Target, a DUF3227 domain-containing protein from the TACK group: MANWGARRGFVEVLRHVFRRFLCSSLGESAGEAVLFFLERDLGRDPFEVLWDDPGAFYSALERIFGAGAKVIMNILTAGVNGECGLNMSPERFIELMRSGSVKEIQSLLRKIAESYKSKEDGTK

Starting nanobody, numbered sequentially along its chain: QVQLVESGGGLVQAGGSLRLSCAASGFTFSSRIMYWYRQAPGKEREWVAAISTGGLIKEYADSVKGRFTISRDNAKNTVYLQMNSLKPEDTAVYYCYVRLYGDYWGQGTQVTVSA

Structure prediction before any mutation:
């Protein structure tokens, strides 16, 4: 098995965690559909896009799901808040993505991945 | 190391069936959408089918819809393509594909459909 860089390790964890947020809220079929059509639209792993270009990730959600993009962002924001003990509004999260605030988004995504890794190690 | 190994290709008469398999290793198979592509001689590689991580969403190219079925067994790290009612136009090398931090292709398996 090839070694993963720090970025690749974060992206792998984010894929798992965000899939769980979506599927637990929408059900397995709808959650899988969101991620399936995102990858088909972007032509890339959506979570690599989220890391590199969060505006493109959000634009793809709007393109595919229209008004449903806000519902998906509400779910993702609630999941982020629960995972990290935060109180971010969905509107703030969307604003960060649309404005291309890559460093702030990456800082947040790193925190999510680290929180999950701590729980996965069974040390808490 | 990511590996995708296709098998099940061969020579078959028109109207026949074949089942392709793709054994995957070196990544978390159940977390990834899996794809089949094909490439006929002198043509560009074209998408054939895709299947979601849990197998609940499947999509097909118009040219194979109703004749081909994609499936997966996450316990065996294997994706399948059941090809029924084969036509000479289906003659191609069939590739398993996954999108990770890059593009990963299997070596391909030849399918030849004789008239």
């Amino acid at each position: 098995m090839a070694n993963w860089g720090a970025r690749r390790g974060f992206v792998e964890v984010l894929r798992h965690v965000f899939r769980r947020f979506l599927c637990s809220s929408l059900g397995e079929s709808a959650g899988e559909a969101v991620l399936f059509f995102l990858e088909r639209d972007l032509g890339r792993d959506p979570f690599e896009v989220l890391w590199d270009d969060p505006g493109a990730f959000y634009s793809a959600l709007e393109r595919i799901f229209g008004a449903g993009a806000k519902v998906i962002m509400n779910i993702l924001t609630a999941g982020v808040n629960g995972e990290c003990g935060l109180n971010m509004s969905p509107e703030r999260f969307i604003e960060l993505m649309r404005s291309g605030s890559v460093k702030e988004i990456q800082s947040l995504l790193r925190k999510i991945a680290e929180s999950y890794k701590s729980k996965e190690d069974g040390t808490k | 190391q990511v590996q995708l190994v296709e098998s099940g290709g061969g020579l078959v008469q028109a109207g026949g069936s074949l089942r392709l398999s793709c054994a995957a290793s070196g990544f978390t198979f159940s977390s990834r959408i899996m794809y089949w592509y094909r490439q006929a001689p002198g043509k560009e590689r074209e998408w054939v089918a895709a299947i979601s991580t849990g197998g609940l969403i499947k999509e097909y190219a118009d040219s194979v819809k109703g004749r081909f079925t994609i499936s997966r067994d996450n316990a065996k790290n294997t994706v399948y393509l059941q090809m029924n009612s084969l036509k000479p136009e289906d003659t191609a090398v069939y590739y398993c594909y996954v999108r990770l931090y890059g593009d990963y292709w299997g070596q391909g398996t030849q399918v030849t459909v004789s008239a």

The site is mostly helical. On the target, A33, F36 and F37 form a hydrophobic patch, acidic residues include E12, E32, E39, D45 and E48, and arginines include R8, R15 and R40. Every structure here is computed, and every effect comes from comparing predicted interfaces, with nothing measured. Each trial starts from the template, the best design so far.

## Trial 1

What happens with G to H at position 26 and Y to P at position 35? In the binder's CDR1, G26 has no stable contact, while Y35 hydrogen-bonds to target E39 and rests against R40.

The pair is predicted to be very harmful. Neither new residue holds the target, and binder R99 loses target G43. Proline cannot replace tyrosine's ring and hydroxyl, a likely cost, though the swaps are not separated.

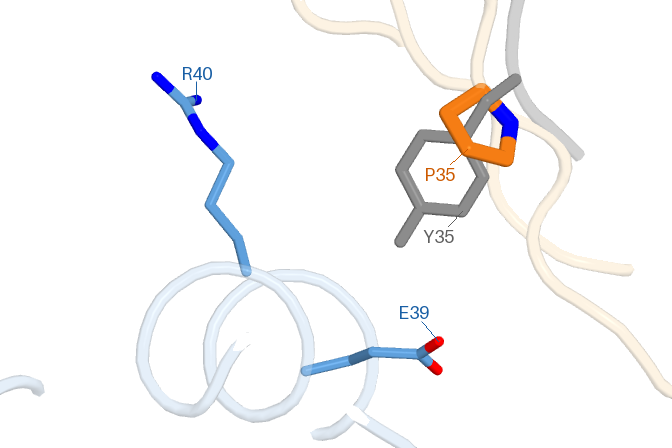
Y to P at position 35 beside target E39 and R40, with the old side chain gray, the new orange and the target blue. Throughout, dashed lines are the polar contacts of just the one model drawn; the description keeps to bonds found in a majority of the models.

## Trial 2

How do I to S at position 33 and L to R at position 56 fare? Binder I33 lies against target F36 and E39, and L56, in CDR2, against E28, S29 and E32.

Together they are predicted to be harmful. Binder S33 hydrogen-bonds to target E39, and R56 forms a salt bridge with E32. These polar gains may not repay the lost packing on target F36 and the broken bridge from binder R99 to E39.

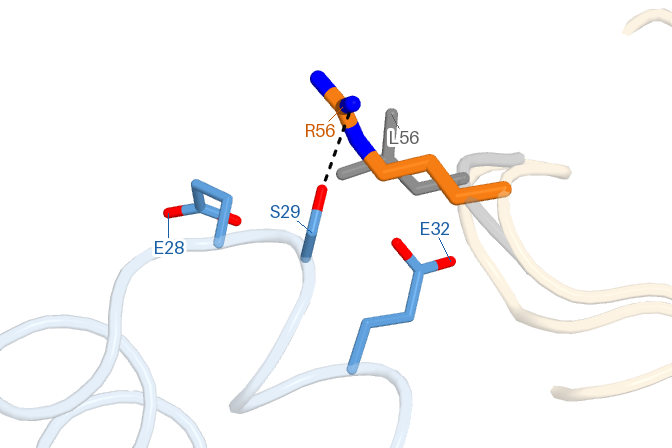
L to R at position 56, with target E28, S29 and E32.

## Trial 3

What about Y to K at position 101? In CDR3, this tyrosine leans on target W4 and R8, and its backbone hydrogen-bonds to E48.

The swap is predicted to be harmful. Lysine finds no lasting contact, and binder R99 loses its salt bridge to target E39. A flexible chain probably covers this surface less well than a flat ring.

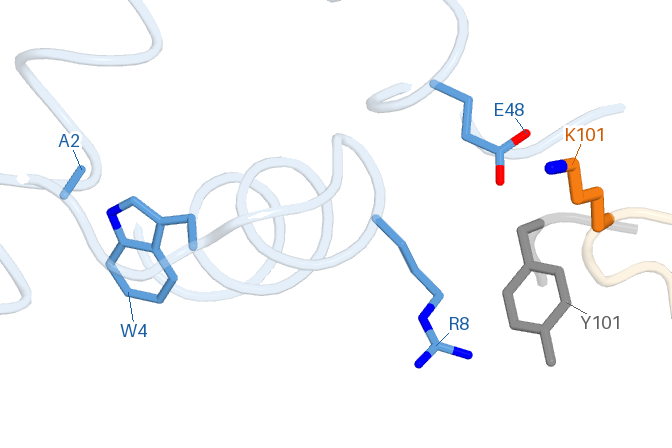
Y to K at position 101, with target A2, W4, R8 and E48.

## Trial 4

What follows from R to F at position 32, Y to N at position 35 and I to V at position 51? Binder R32 forms salt bridges with target E12 and D45, Y35 holds E39 and R40, and I51 grazes F36.

This combination is predicted to be very harmful. Binder F32 lies against target R15 without the bridges, N35 only brushes R40, and V51 still grazes F36. Binder R99 also loses target E39 and G43. The lost polar links plausibly matter, but no one swap can be blamed.

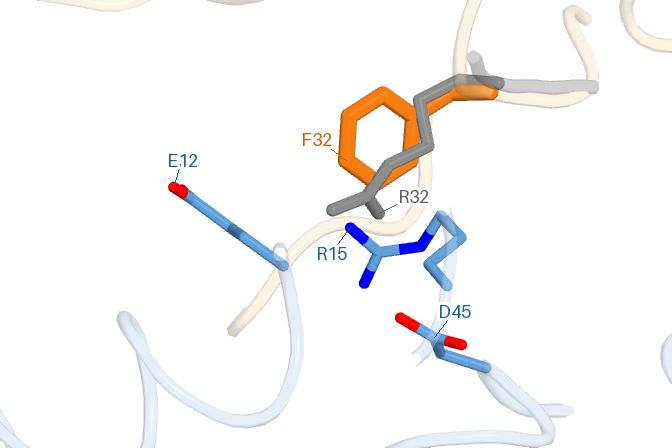
R to F at position 32, with target E12, R15 and D45.

## Trial 5

What does L to R at position 56 do alone? The leucine sits against target E28, S29 and E32.

It is predicted to be helpful, and joins the template. Arginine still packs against target S29 and E32 and adds a salt bridge to E32, which also gains backbone hydrogen bonds from binder T53 and G55. A long, positive side chain seems to suit this acidic spot. The result also points to serine at binder position 33 as the liability in trial 2.

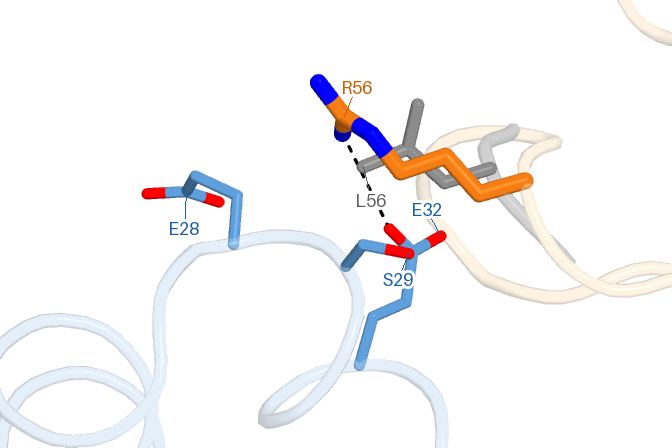
L to R at position 56 as a single swap, with target E28, S29 and E32.

## Trial 6

How does the template take I to V at position 57 and Y to D at position 101? Binder I57 covers target A33, F36 and F37, and Y101 rests on R8.

The prediction is that the pair is harmful. Valine keeps the same partners and aspartate forms a salt bridge with target R8, but binder T53 and G55 lose their backbone bonds to E32. Those bonds or the missing ring may outweigh the new bridge.

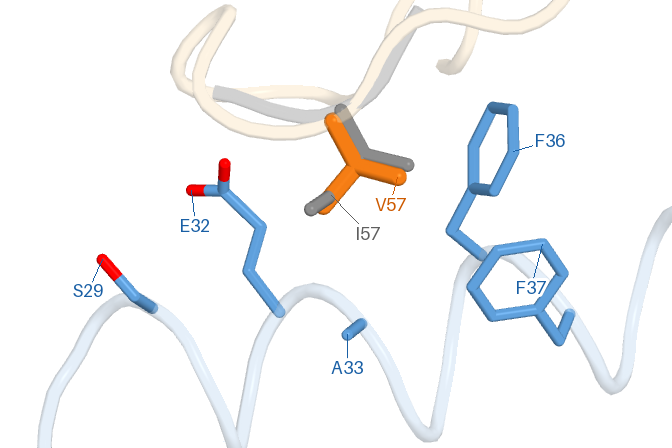
I to V at position 57, with target S29, E32, A33, F36 and F37.

## Trial 7

What about I to V at position 51, I to V at position 57 and R to D at position 99? Binder I51 grazes target F36, I57 covers the hydrophobic patch, and R99 touches R44 and hydrogen-bonds to the G43 backbone.

The three together are predicted to be helpful and enter the template. Both valines keep the old contacts. Binder D99 hydrogen-bonds to the backbone of target D45, binder R32 trades its bridge with E12 for one with E39, and Y35 gains packing on R40. Yet D99 sits near the like charges of target E39 and E48, so the contacts do not clearly explain the gain, and no swap earns individual credit.

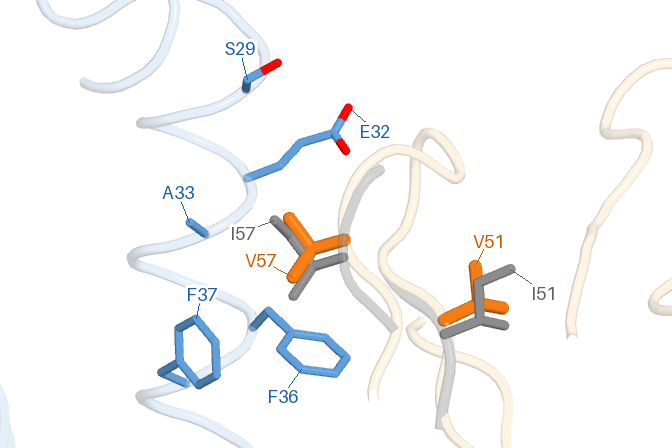
I to V at positions 51 and 57, with target S29, E32, A33, F36 and F37.

## Trial 8

Does K to R at position 58 matter? This CDR2 lysine only skims target F36.

The swap is predicted to be harmless but brings no clear gain, so the template stays. Arginine keeps the charge and makes no persistent contact, suggesting that this side chain lies outside the working interface.

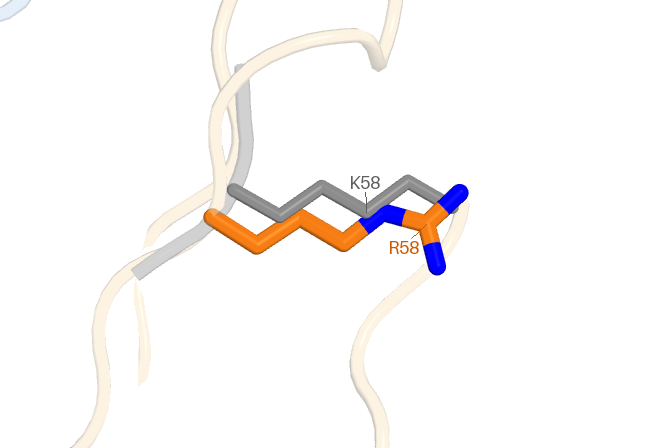
K to R at position 58, with no target residue near enough to draw.

## Trial 9

What comes of S to G at position 52? This CDR2 serine hydrogen-bonds to target E32 and nestles against E32 and F36.

Small as it is, the swap is predicted to be very harmful. Glycine hardly reaches either residue, and binder R56 loses target S29. Serine probably supplies both a snug fit and a well-placed hydroxyl.

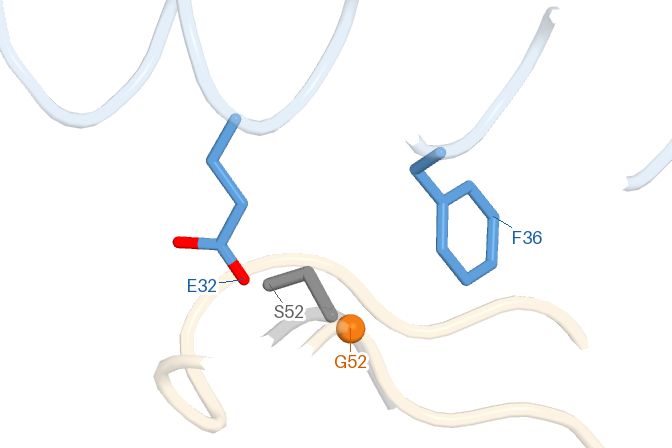
S to G at position 52, with target E32 and F36.

## Trial 10

And R to G at position 56? The arginine lies along target E28, S29 and E32 and forms a salt bridge with E32, though it is near the positive R19.

Here the swap is predicted to be harmful. Glycine keeps no regular contact. Since arginine also outdoes leucine, both reach and charge seem useful.

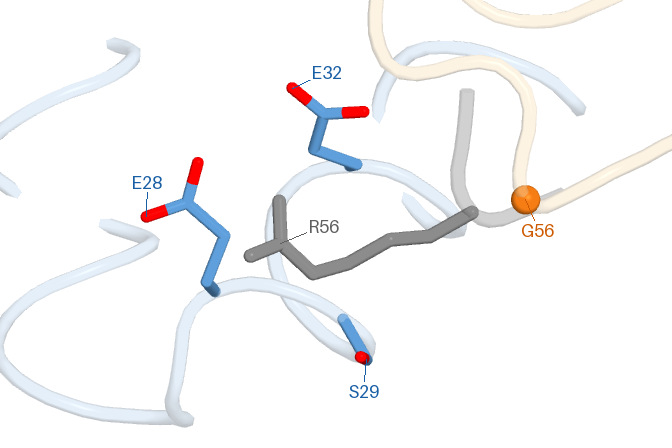
R to G at position 56, with target E28, S29 and E32.

## Trial 11

What happens with Y to A at position 35 and S to V at position 52? Binder Y35 holds target E39 and R40, while S52 holds E32 and F36.

The pair is predicted to be very harmful. No reliable binding arrangement emerges, so new contacts cannot be read. Each swap removes a hydroxyl that bonded to a target glutamate, and either or both could be responsible.

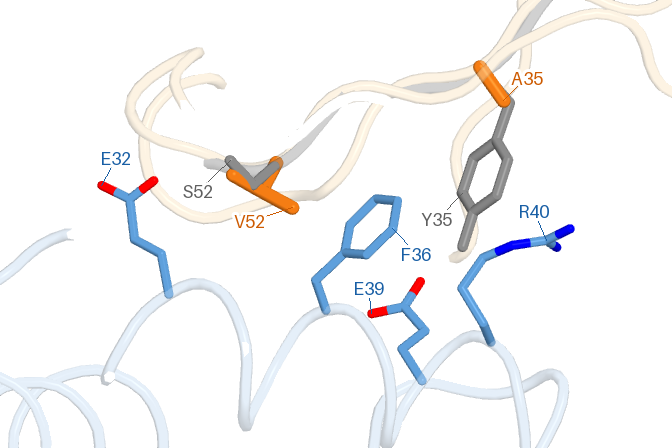
Y to A at position 35 and S to V at position 52, overlaid on the template's pose, with target E32, F36, E39 and R40.

## Trial 12

How do I to L at position 33 and D to P at position 103 turn out? Binder I33 packs against target F36 and E39, while D103, in CDR3, has no stable contact.

These swaps are predicted to be helpful, and the template takes both. Leucine keeps isoleucine's partners, and proline stays off the target. Binder G55 regains its backbone bond to target E32, and Y101 now touches and hydrogen-bonds to E12. Leucine may fit better or proline may steady CDR3; the trial cannot tell which.

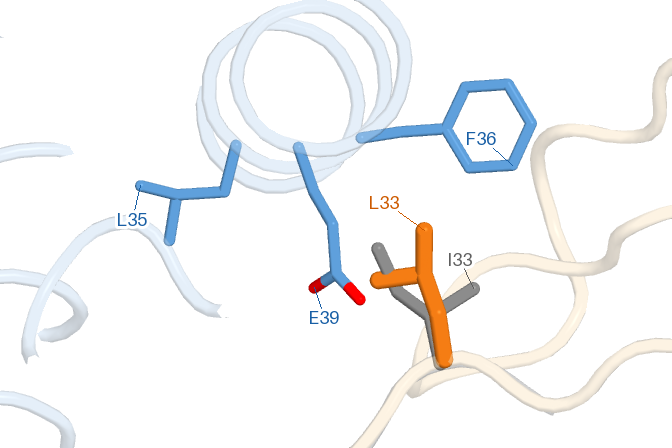
I to L at position 33, with target L35, F36 and E39.

## Trial 13

What about T to N at position 53 and Y to Q at position 101? Binder T53 skims target R19 and E32. Y101 packs against target R8, V11, E12 and E48, with hydrogen bonds to R8, E12, R15 and E48.

This pair is predicted to be harmful. Asparagine remains marginal, while glutamine retains only target E48. Losing the ring's broad coverage is the likelier cause, in keeping with the lysine and aspartate trials.

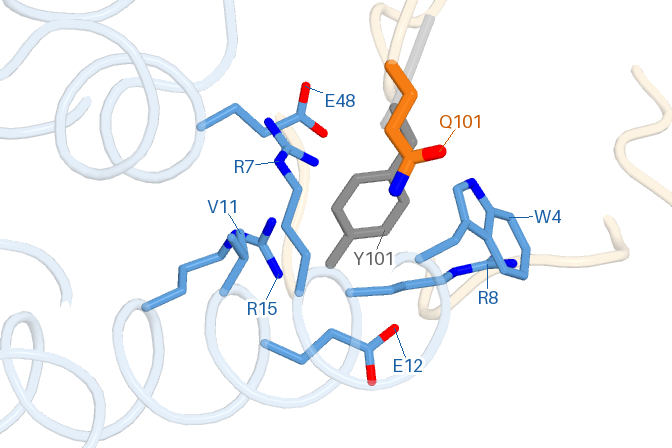
Y to Q at position 101, with target W4, R7, R8, V11, E12, R15 and E48.

## Trial 14

What follows from Y to H at position 35 and D to R at position 99? Binder Y35 holds target E39 and R40, and D99 hydrogen-bonds to the D45 backbone.

The two are predicted to be very harmful. Histidine scarcely meets target R40 and makes no bond to E39, while arginine touches R44 but drops the D45 bond. The shorter ring may lack tyrosine's reach, though the swap at binder position 99 could contribute.

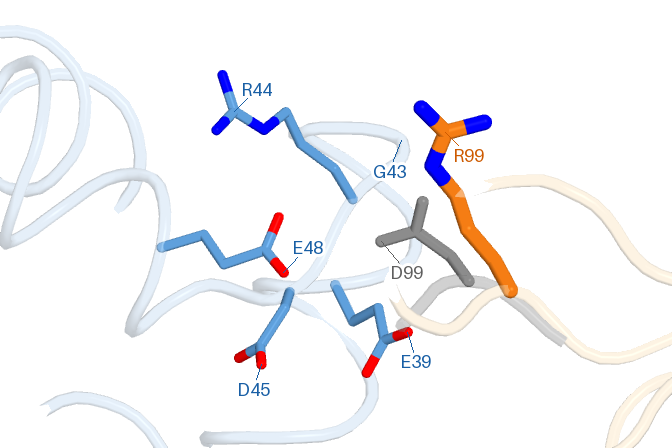
D to R at position 99, with target E39, G43, R44, D45 and E48.

## Trial 15

How does S to N at position 52 fare? The serine sits against target E32 and F36, hydrogen-bonded to E32.

Asparagine is predicted to be very harmful, leaving no dependable placement on the target. It can form hydrogen bonds but is bulkier. With glycine also faring badly, the position appears to need both serine's size and its hydroxyl.

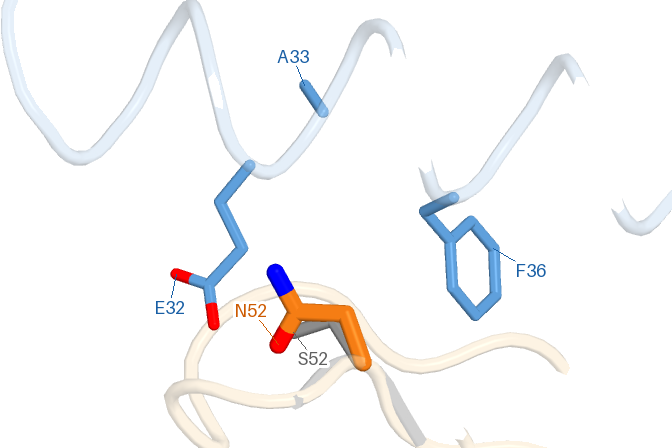
S to N at position 52, overlaid on the template's pose, with target E32, A33 and F36.

## Trial 16

What about Y to G at position 35, S to N at position 52 and D to R at position 99? These binder residues hydrogen-bond to target E39, E32 and the D45 backbone, respectively.

The set is predicted to be very harmful, and the complex is too uncertain to describe. Asparagine at binder position 52 does this alone, so little is learned about the other swaps.

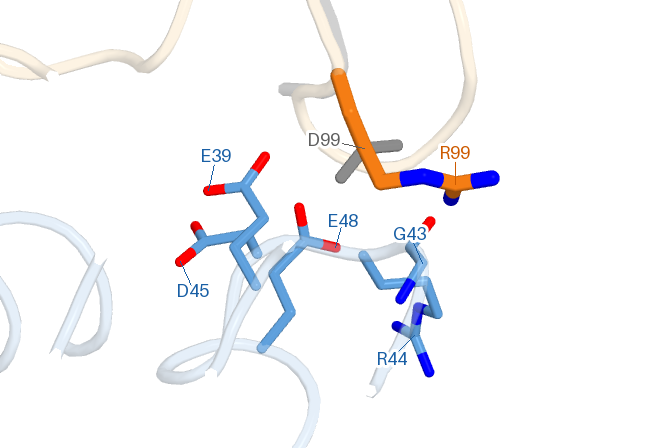
D to R at position 99, overlaid on the template's pose, with target E39, G43, R44, D45 and E48.

## Trial 17

What comes of S to R at position 31, L to F at position 33 and D to P at position 99? Binder S31 brushes target R15, L33 rests on F36 and E39, and D99 bonds to the D45 backbone.

Together they are predicted to be very harmful, and the nanobody docks differently. Binder R31 lies against the like-charged target R8, F33 meets E12, V13, H16 and Y116, and P99 touches R19. Extra bulk or an altered CDR3 backbone may disfavor the earlier fit.

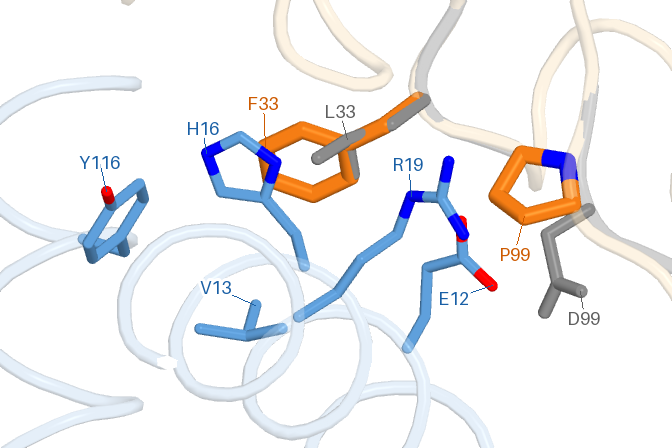
L to F at position 33 and D to P at position 99, with the old binder overlaid on the new pose and target E12, V13, H16, R19 and Y116.

## The best design

The template from trial 12 is best overall: QVQLVESGGGLVQAGGSLRLSCAASGFTFSSRLMYWYRQAPGKEREWVAAVSTGGRVKEYADSVKGRFTISRDNAKNTVYLQMNSLKPEDTAVYYCYVDLYGPYWGQGTQVTVSA

It carries L33, V51, R56, V57, D99 and P103. Its modelled interface is confident and is predicted to be far better than the starting one.

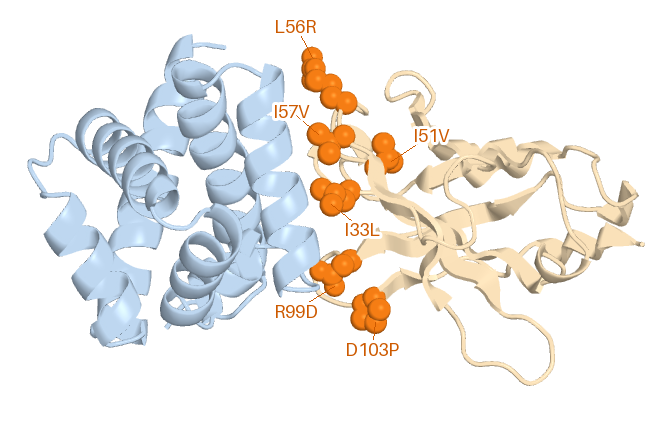
The final complex, with the target pale blue, the binder pale orange and changed side chains as orange spheres.

## What this target wants

Around target E32, the predictions favor a small hydroxyl at binder position 52, arginine at 56, and backbone hydrogen bonds from G54 and G55. Over the target's hydrophobic patch, they favor compact aliphatic side chains at binder positions 33 and 57, alongside A50.

They also favor tyrosine at binder position 35 for target E39 and R40: every variant replacing it fares far worse, though always with other swaps. Tyrosine at binder position 101 spans target R8 to R15 and reaches E48. Binder R32 bridges target E39 and D45, while binder W47 and E59, both untested, engage R40. Aspartate at binder position 99 and proline at 103 are supported only in combination.

The predictions argue against shrinking or enlarging binder S52, removing either tyrosine ring, or stripping the side chain at 56. They also caution against giving up packing for a new polar bond, as with serine at 33 or aspartate at 101.